Interviewer: What surface of the target does the binder cover?

Designer: A patch of hydrophobic side chains and histidines, bordered by acidic residues, on the IIA component of an Enterococcus glucose-subfamily phosphotransferase system. The binder is a nanobody. Every structure and binding verdict here is computed, not measured.

Interviewer: Both chains are numbered sequentially, without antibody numbering. The target is: MTELFSVGSGRLVNLSEVEDEVFSQKMLGDGYGLLTDDTKLYSPVSGTVSMVYDTGHALGIQAEDGTEILIHVGIDTVELDRSVFDPKVRPGDKVDQKTVLTVVNWQRIQENGYDATVLVVSLGKQVARLASSEWISQGVPVVKVLP

The starting binder is: QVQLVESGGGLVQPGGSLRLSCAASGSIPLVLYSGWYRQAPGKQRELVAHIIIGDITNYADSVKGRFTISRDNAKNTVYLQMNSLKPEDTAVYYCNEYREAGRGGYVLARMNRNSWGQGTQVTVSS

This is the structural model for those sequences.
């Protein structure tokens, strides 16, 4: 059973609170959001990198059970570029909760008025909440992916 | 803006098949979500099937095993293959997509709920 760990230390946000209907209506699946000041974001799961988007704002990871995990940094941030997002992994790389996926320049995101919520979504899946508090440390379990 | 055009509807006998097409205009950006919906007379529009990033599909219970959604990225088109059609499948079928736009050559397209197209009529007559 796949558990999703926090990609950084910060405040957990429910997907339903996000102001983007694709994410908030869970059209891609369920998961969690995170507001963090951490410049390094770590993998939420053990698996293999399936995709790194050209802009660097989003990555895909396939967990060992085949579950696809989308990590999307911010909302509407696809129009930013590699000066803001510095991915440290490539498709095919093996990762775990200690692996840095990307380095993010939060000041650039905030200065341009973007929503900086990091979205971690189990594609096509529902989740059960494991974490009980609003604040979470990097590497702590947040949700359990349901079959 | 991205425009979507539904086609492939028609009149068919019960048990027959149709393939609907949802063709998108413009460049080929990353598609997060593509969905087929239908609206029968006197009923609300309902989701029939969707395909999301990672080629993950989901179907309404009423069409599972009979309908198949698929995507051809080269043609920028999403299909709904409808087999074993029943009279209760009679409806106007609509497609909807969400795409990401970006400075890396991707385009985010969002369909406004008020911008549903004309759809394509499917009629299954006894």
């Amino acid at each position: 059973m796949t558990e999703l760990f926090s990609v950084g230390s910060g405040r957990l946000v429910n997907l339903s609170e996000v102001e983007d209907e694709v994410f908030s209506q869970k059209m891609l699946g369920d998961g969690y959001g995170l507001l963090t000041d951490d410049t390094k974001l770590y993998s939420p799961v053990s698996g293999t990198v399936s995709m790194v988007y050209d802009t660097g704002h989003a990555l895909g990871i396939q967990a060992e059970d085949g579950t696809e995990i989308l990590i999307h940094v911010g909302i509407d941030t696809v129009e930013l570029d590699r000066s803001v997002f510095d991915p440290k992994v490539r498709p095919g790389d093996k990762v775990d909760q200690k692996t840095v996926l990307t380095v993010v320049n939060w000041q650039r995101i905030q200065e341009n008025g973007y929503d900086a919520t990091v979205l971690v979504v189990s594609l096509g899946k529902q989740v059960a909440r494991l974490a009980s508090s609003e604040w979470i440390s990097q590497g702590v379990p947040v949700v359990k992916v349901l079959p | 803006q991205v425009q979507l055009v539904e086609s492939g509807g028609g009149l068919v006998q019960p048990g027959g098949s149709l393939r609907l097409s949802c063709a998108a205009s413009g460049s080929i950006p990353l598609v997060l979500y593509s969905g087929w919906y239908r609206q029968a007379p006197g009923k609300q529009r309902e989701l029939v099937a969707h395909i999301i990033i990672g080629d993950i599909t989901n179907y309404a219970d009423s069409v599972k095993g009979r309908f198949t959604i698929s995507r051809d990225n080269a043609k920028n088109t999403v299909y709904l293959q409808m087999n074993s059609l029943k009279p209760e499948d009679t409806a106007v079928y609509y497609c909807n997509e969400y795409r990401e736009a970006g400075r890396g050559g991707y385009v985010l397209a969002r369909m406004n709920r008020n911008s549903w197209g004309q759809g394509t009529q499917v009629t299954v007559s006894s």

Each trial modifies the baseline, the best design so far. In CDR1, binder Y33 rests on target M27. What does Y33M do to predicted affinity?

Designer: Reduces it sharply. Methionine still reaches M27, but the pose shifts, and binder Y98 loses target M27 and trades its hydrogen bond to target E21 for one to D20. The aromatic ring may hold this edge in position.

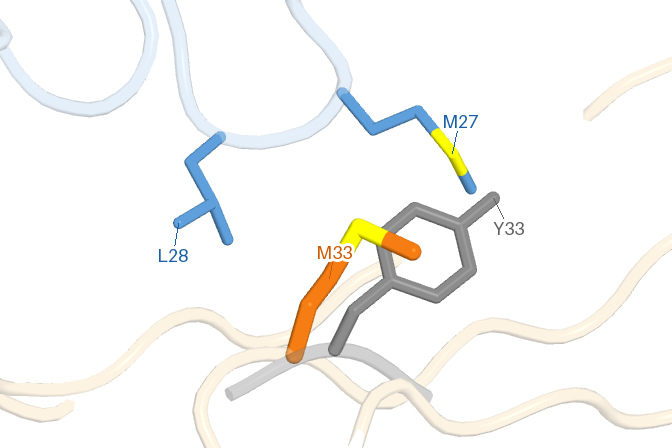
Y33M beside target M27 and L28, with the old side chain gray, the new one orange and target residues blue. Here and below, any dashes link polar atoms that lie close in one sampled model; only those that persist from model to model count as bonds in the text.

Interviewer: In CDR3, binder R103 forms a salt bridge with target E79. Does R103G help or harm predicted binding?

Designer: Neither, really. The pose moves and glycine only grazes target T55 and L80, so the bridge seems dispensable. The baseline stands.

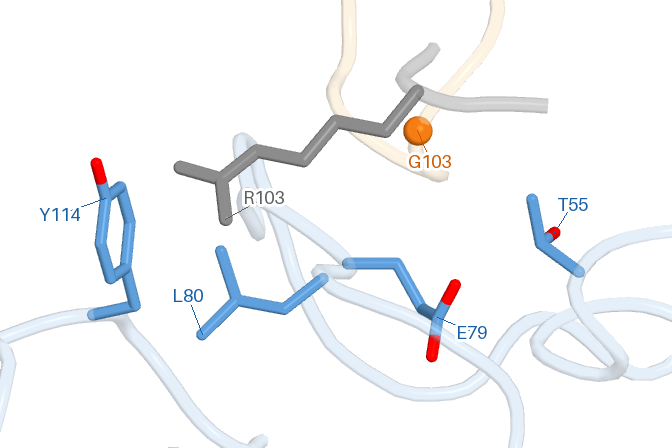
R103G with target T55, E79, L80 and Y114.

Interviewer: How does I56V/A101G/R103G/G105E look? In CDR2, I56 lies against target L123. In CDR3, A101 brushes target V78, R103 pairs with E79, and G105 has no steady partner.

Designer: Promising: predicted binding improves, making this the baseline. V56 keeps L123, the G101 backbone hydrogen-bonds to target D76, G103 skims E79, and E105 stays free. In the shifted pose, binder L32 gains target V22 and binder I53 gains target L70. A more flexible loop may seat better, but no single substitution can take the credit.

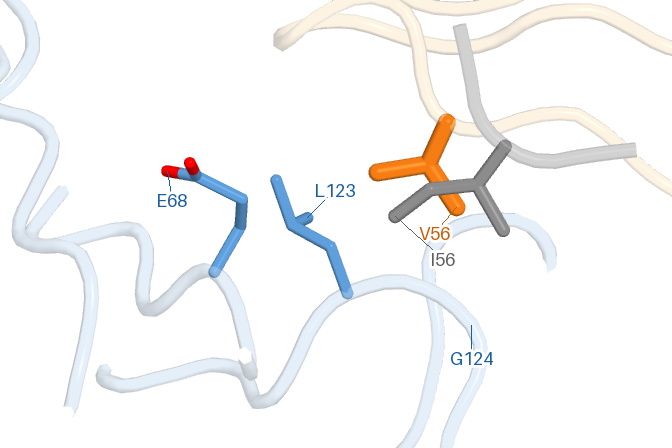
I56V with target E68, L123 and G124.

Interviewer: Binder L32, in CDR1, now sits on target V22 and L28. Does L32F leave predicted affinity intact?

Designer: No, it drops. The ring keeps both partners and adds target F23 and H72, so the contacts don't explain the loss. Perhaps leucine's shape fits better.

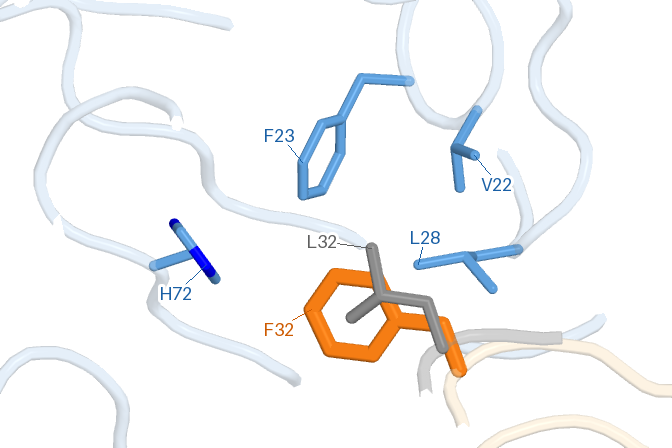
L32F among target V22, F23, L28 and H72.

Interviewer: Take L32M/G54I/E100S/G103N. L32 covers target V22 and L28, and CDR2's G54 grazes target Y53 and L123. In CDR3, E100 hydrogen-bonds to target H72 and the T77 backbone, lying against V78 and like-charged D76, while G103 skims E79. What happens to modelled affinity?

Designer: It falls steeply. M32 loses V22, I54 meets target E68 and L123, S100 hydrogen-bonds to target H57 and H72, and N103 still skims E79. The pose shifts, taking binder I53 from target Y53 to M51. Disrupted packing is plausible, but the blame can't be divided.

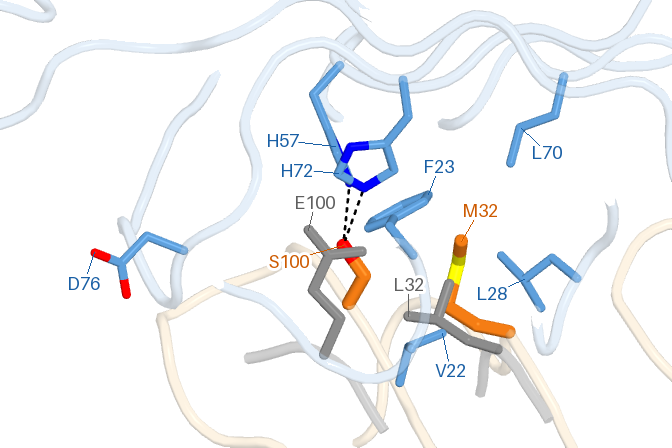
E100S and L32M with target V22, F23, L28, H57, L70, H72 and D76.

Interviewer: Binder L108, in CDR3, has no stable target contact. Plainly, is L108G predicted to help or harm?

Designer: Help, and it joins the baseline. Glycine makes no steady contact either, so any explanation is indirect, perhaps a freer loop.

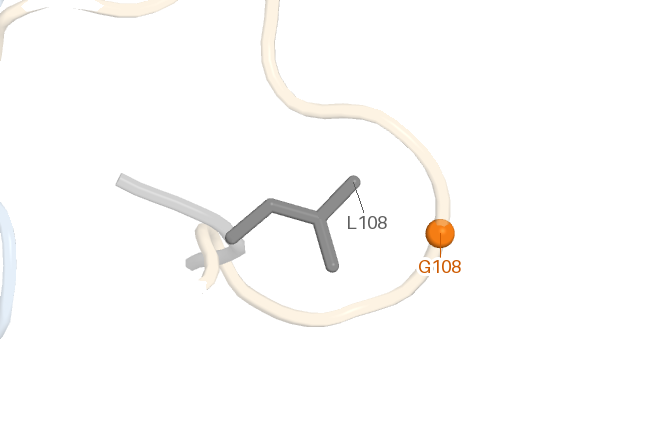
L108G, with the old binder laid onto the new pose and no target residue near enough to draw.

Interviewer: Binder E100 currently hydrogen-bonds to target H57 and H72 and leans on V78. How does E100S look alone?

Designer: Poor; computed binding deteriorates. Serine keeps both histidine bonds but loses the packing on H72 and V78. As the pose shifts, binder I53 leaves target Y53, and binder R113 loses salt bridges to target D20 and D76. Glutamate's length, and possibly its charge, seems to matter.

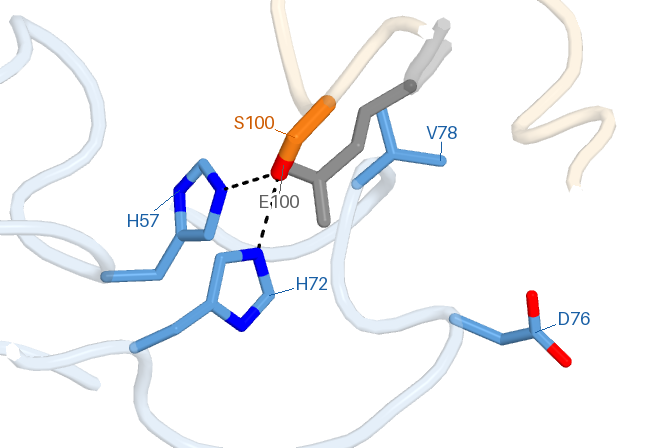
E100S with target H57, H72, D76 and V78.

Interviewer: In CDR1, binder L30 rests against target Y53. Does expected affinity survive L30V?

Designer: Yes, it's intact, though the baseline keeps leucine. Valine still reaches the ring, so a smaller hydrophobe apparently suffices, even though binder I53 loses target L70.

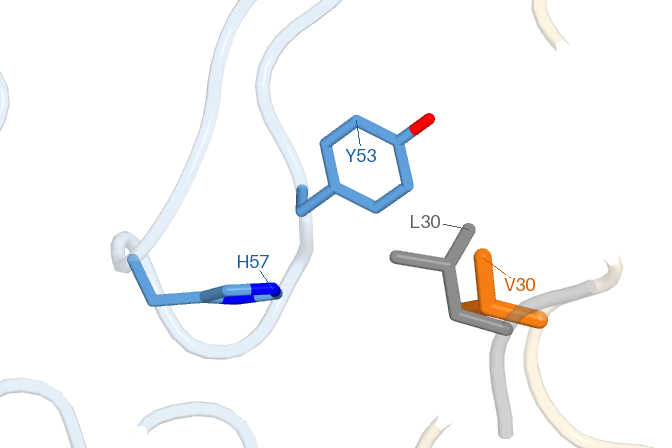
L30V near target Y53 and H57.

Interviewer: Binder G103 only brushes target E79. What does G103K do to predicted affinity?

Designer: Leaves it alone, so glycine stays. Lysine finds no lasting partner. As with the original arginine, positive charge here seems to offer little.

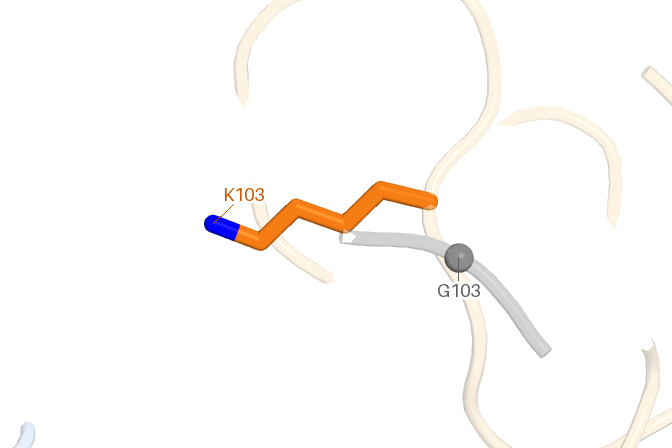
G103K, with no target residue near enough to draw.

Interviewer: In CDR2, binder I52 spans target L28 and L123. Does I52V help or harm modelled binding?

Designer: Neither, and it isn't kept. Valine holds L28 and gives up L123, perhaps tolerably because binder I53 and V56 also cover it.

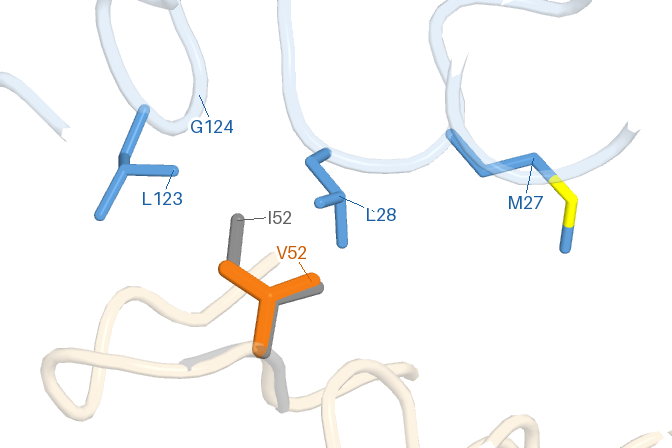
I52V with target M27, L28, L123 and G124.

Interviewer: Next door, binder I53 nestles against target Y53, L70 and L123. How does I53R look?

Designer: Very poor; predicted binding deteriorates greatly. In a shifted pose, arginine keeps L123, reaches target M51 and forms a salt bridge with target E68, but abandons Y53 and L70. An ion pair apparently can't replace that hydrophobic fit.

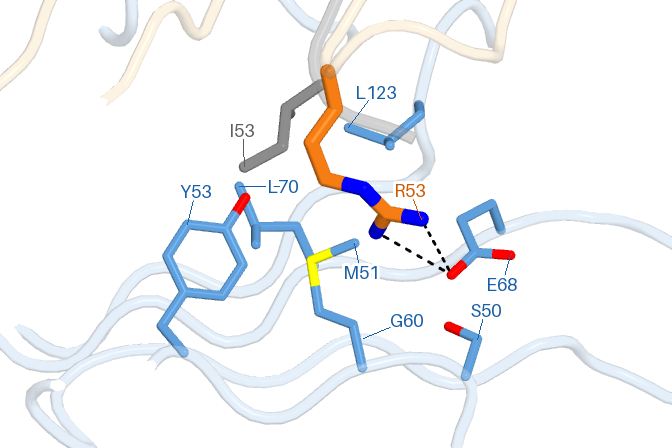
I53R among target S50, M51, Y53, G60, E68, L70 and L123.

Interviewer: Binder Y106, in CDR3, lies on target D76 and Y114. Does Y106R preserve computed affinity?

Designer: Yes, without improving the baseline. Arginine swaps those contacts for a salt bridge to target E79, seemingly an even trade.

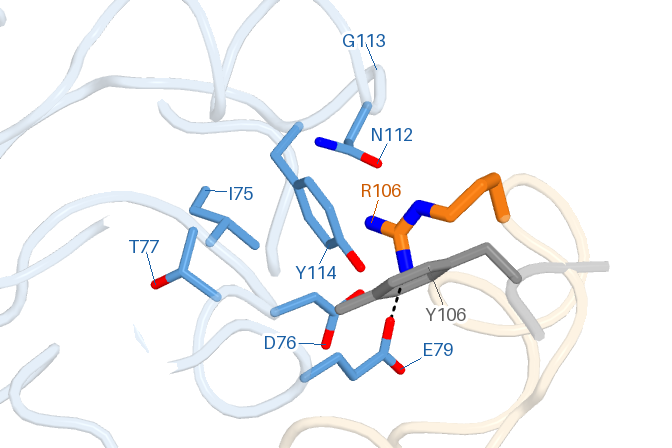
Y106R with target I75, D76, T77, E79, N112, G113 and Y114.

Interviewer: In the same loop, binder R110 grazes target E19, D20 and D76. What does R110K do?

Designer: Predicted affinity is about the same, so arginine stays. Lysine hydrogen-bonds to the E19 backbone, probably too exposed a bond to add much.

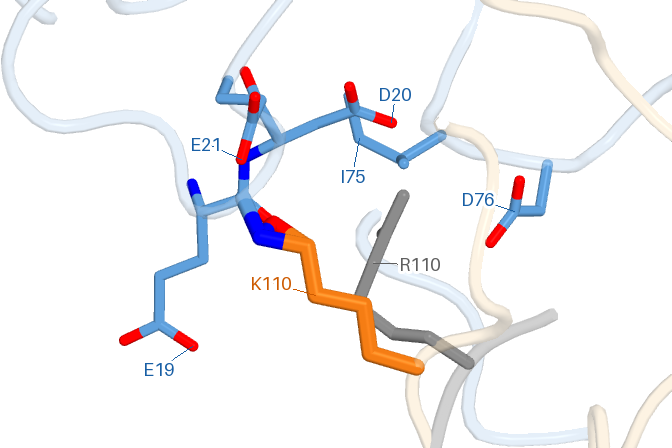
R110K near target E19, D20, E21, I75 and D76.

Interviewer: Back to binder Y106, on target D76 and Y114. Does Y106E help or harm?

Designer: Neither, in the predictions, and the baseline holds. Glutamate makes no steady contact. With either charge tolerated, this position probably contributes little.

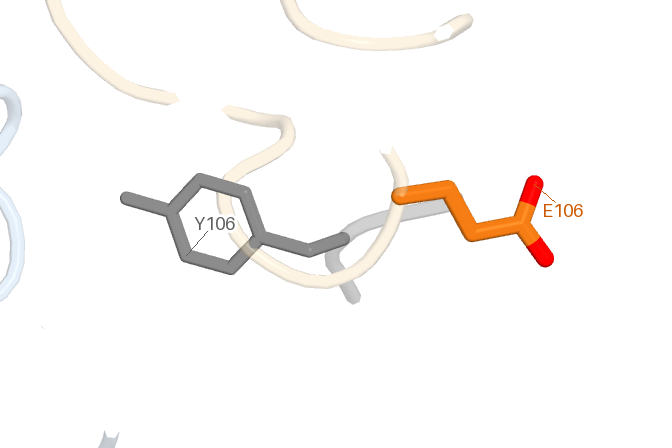
Y106E, with the old binder laid onto the new pose and no target residue near enough to draw.

Interviewer: How does N96D/Y98W/Y106R/R113K look, all in CDR3? N96 brushes target M27, and Y98 hydrogen-bonds to target E21 while covering V22 and M27. Y106 lies on target D76 and Y114, and R113 bridges target D20 and D76.

Designer: Unremarkable, with expected binding unchanged and nothing carried forward. The pose shifts, D96 and K113 lack steady partners, and R106 takes over the D20 bridge. W98 loses E21 but keeps V22 and M27, suggesting that aromatic packing matters more than the hydrogen bond, though these substitutions could offset one another.

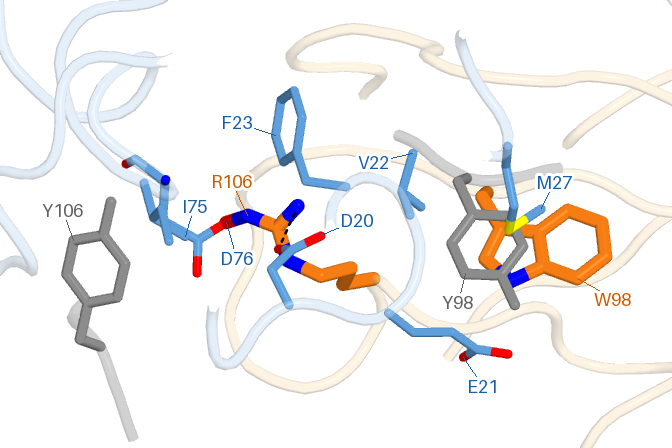
Y98W and Y106R with target D20, E21, V22, F23, M27, I75 and D76.

Interviewer: Does L30G/G54D/Y98R/Y106W leave predicted affinity intact? L30 touches target Y53, G54 skims target M51 and L123, Y98 holds target E21, V22 and M27, and Y106 meets target D76 and Y114.

Designer: No, it drops heavily. G30, D54 and W106 make no steady contact. R98 bridges to target D20 and keeps V22 but loses E21 and M27. The shifted pose pulls binder I53 off target Y53 and puts binder D55 near like-charged target E68. Lost packing and repulsion may both contribute, but no one substitution is singled out.

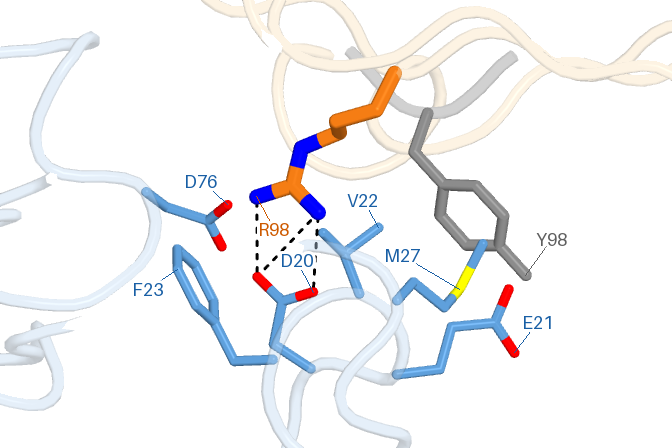
Y98R with target D20, E21, V22, F23, M27 and D76.

Interviewer: Binder G104, in CDR3, has no steady partner. What does G104P do to predicted affinity?

Designer: Raises it, giving a new baseline. Proline settles against target G113 and Y114, while binder E100 gains packing on target D76 and hydrogen bonds to the T77 and V78 backbone. The ring may stiffen the loop in a shape that fits.

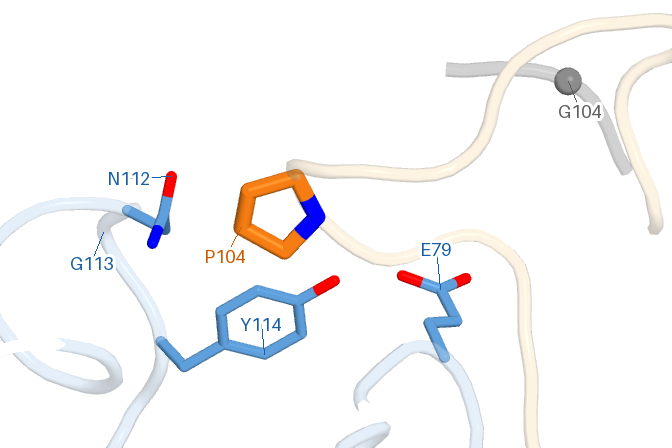
G104P with target E79, N112, G113 and Y114.

Interviewer: Which design is best overall?

Designer: That one, carrying I56V/A101G/R103G/G104P/G105E/L108G. It has a confidently modelled interface and is predicted to bind far better than the start. Its sequence is: QVQLVESGGGLVQPGGSLRLSCAASGSIPLVLYSGWYRQAPGKQRELVAHIIIGDVTNYADSVKGRFTISRDNAKNTVYLQMNSLKPEDTAVYYCNEYREGGGPEYVGARMNRNSWGQGTQVTVSS

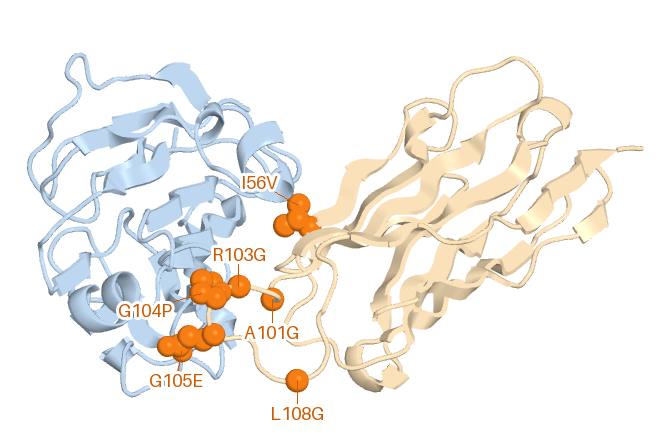
The final complex, with the target pale blue, the binder pale orange and side chains that differ from the start as orange spheres.

Interviewer: So what does this target want from a binder?

Designer: The predictions favor a well-fitted hydrophobic core: binder L32 on target V22, F23 and L28, Y33 on target M27, and I53 on target Y53, L70 and L123. Binder position 98 appears to suit an aromatic over target V22 and M27, while valine suffices at 30, 52 and 56.

In CDR3, they favor glutamate at 100, reaching target H57, H72 and the T77 and V78 backbone. After it come glycines whose backbones bond to target D76 and E79, proline at 104 against target Y114, and glycine at 108.

They disfavor phenylalanine at binder position 32, methionine at 33, arginine at 53 and serine at 100. Despite the acidic border, new salt bridges bring no predicted gain, and every trial that separates binder I53 from target Y53 fares worse.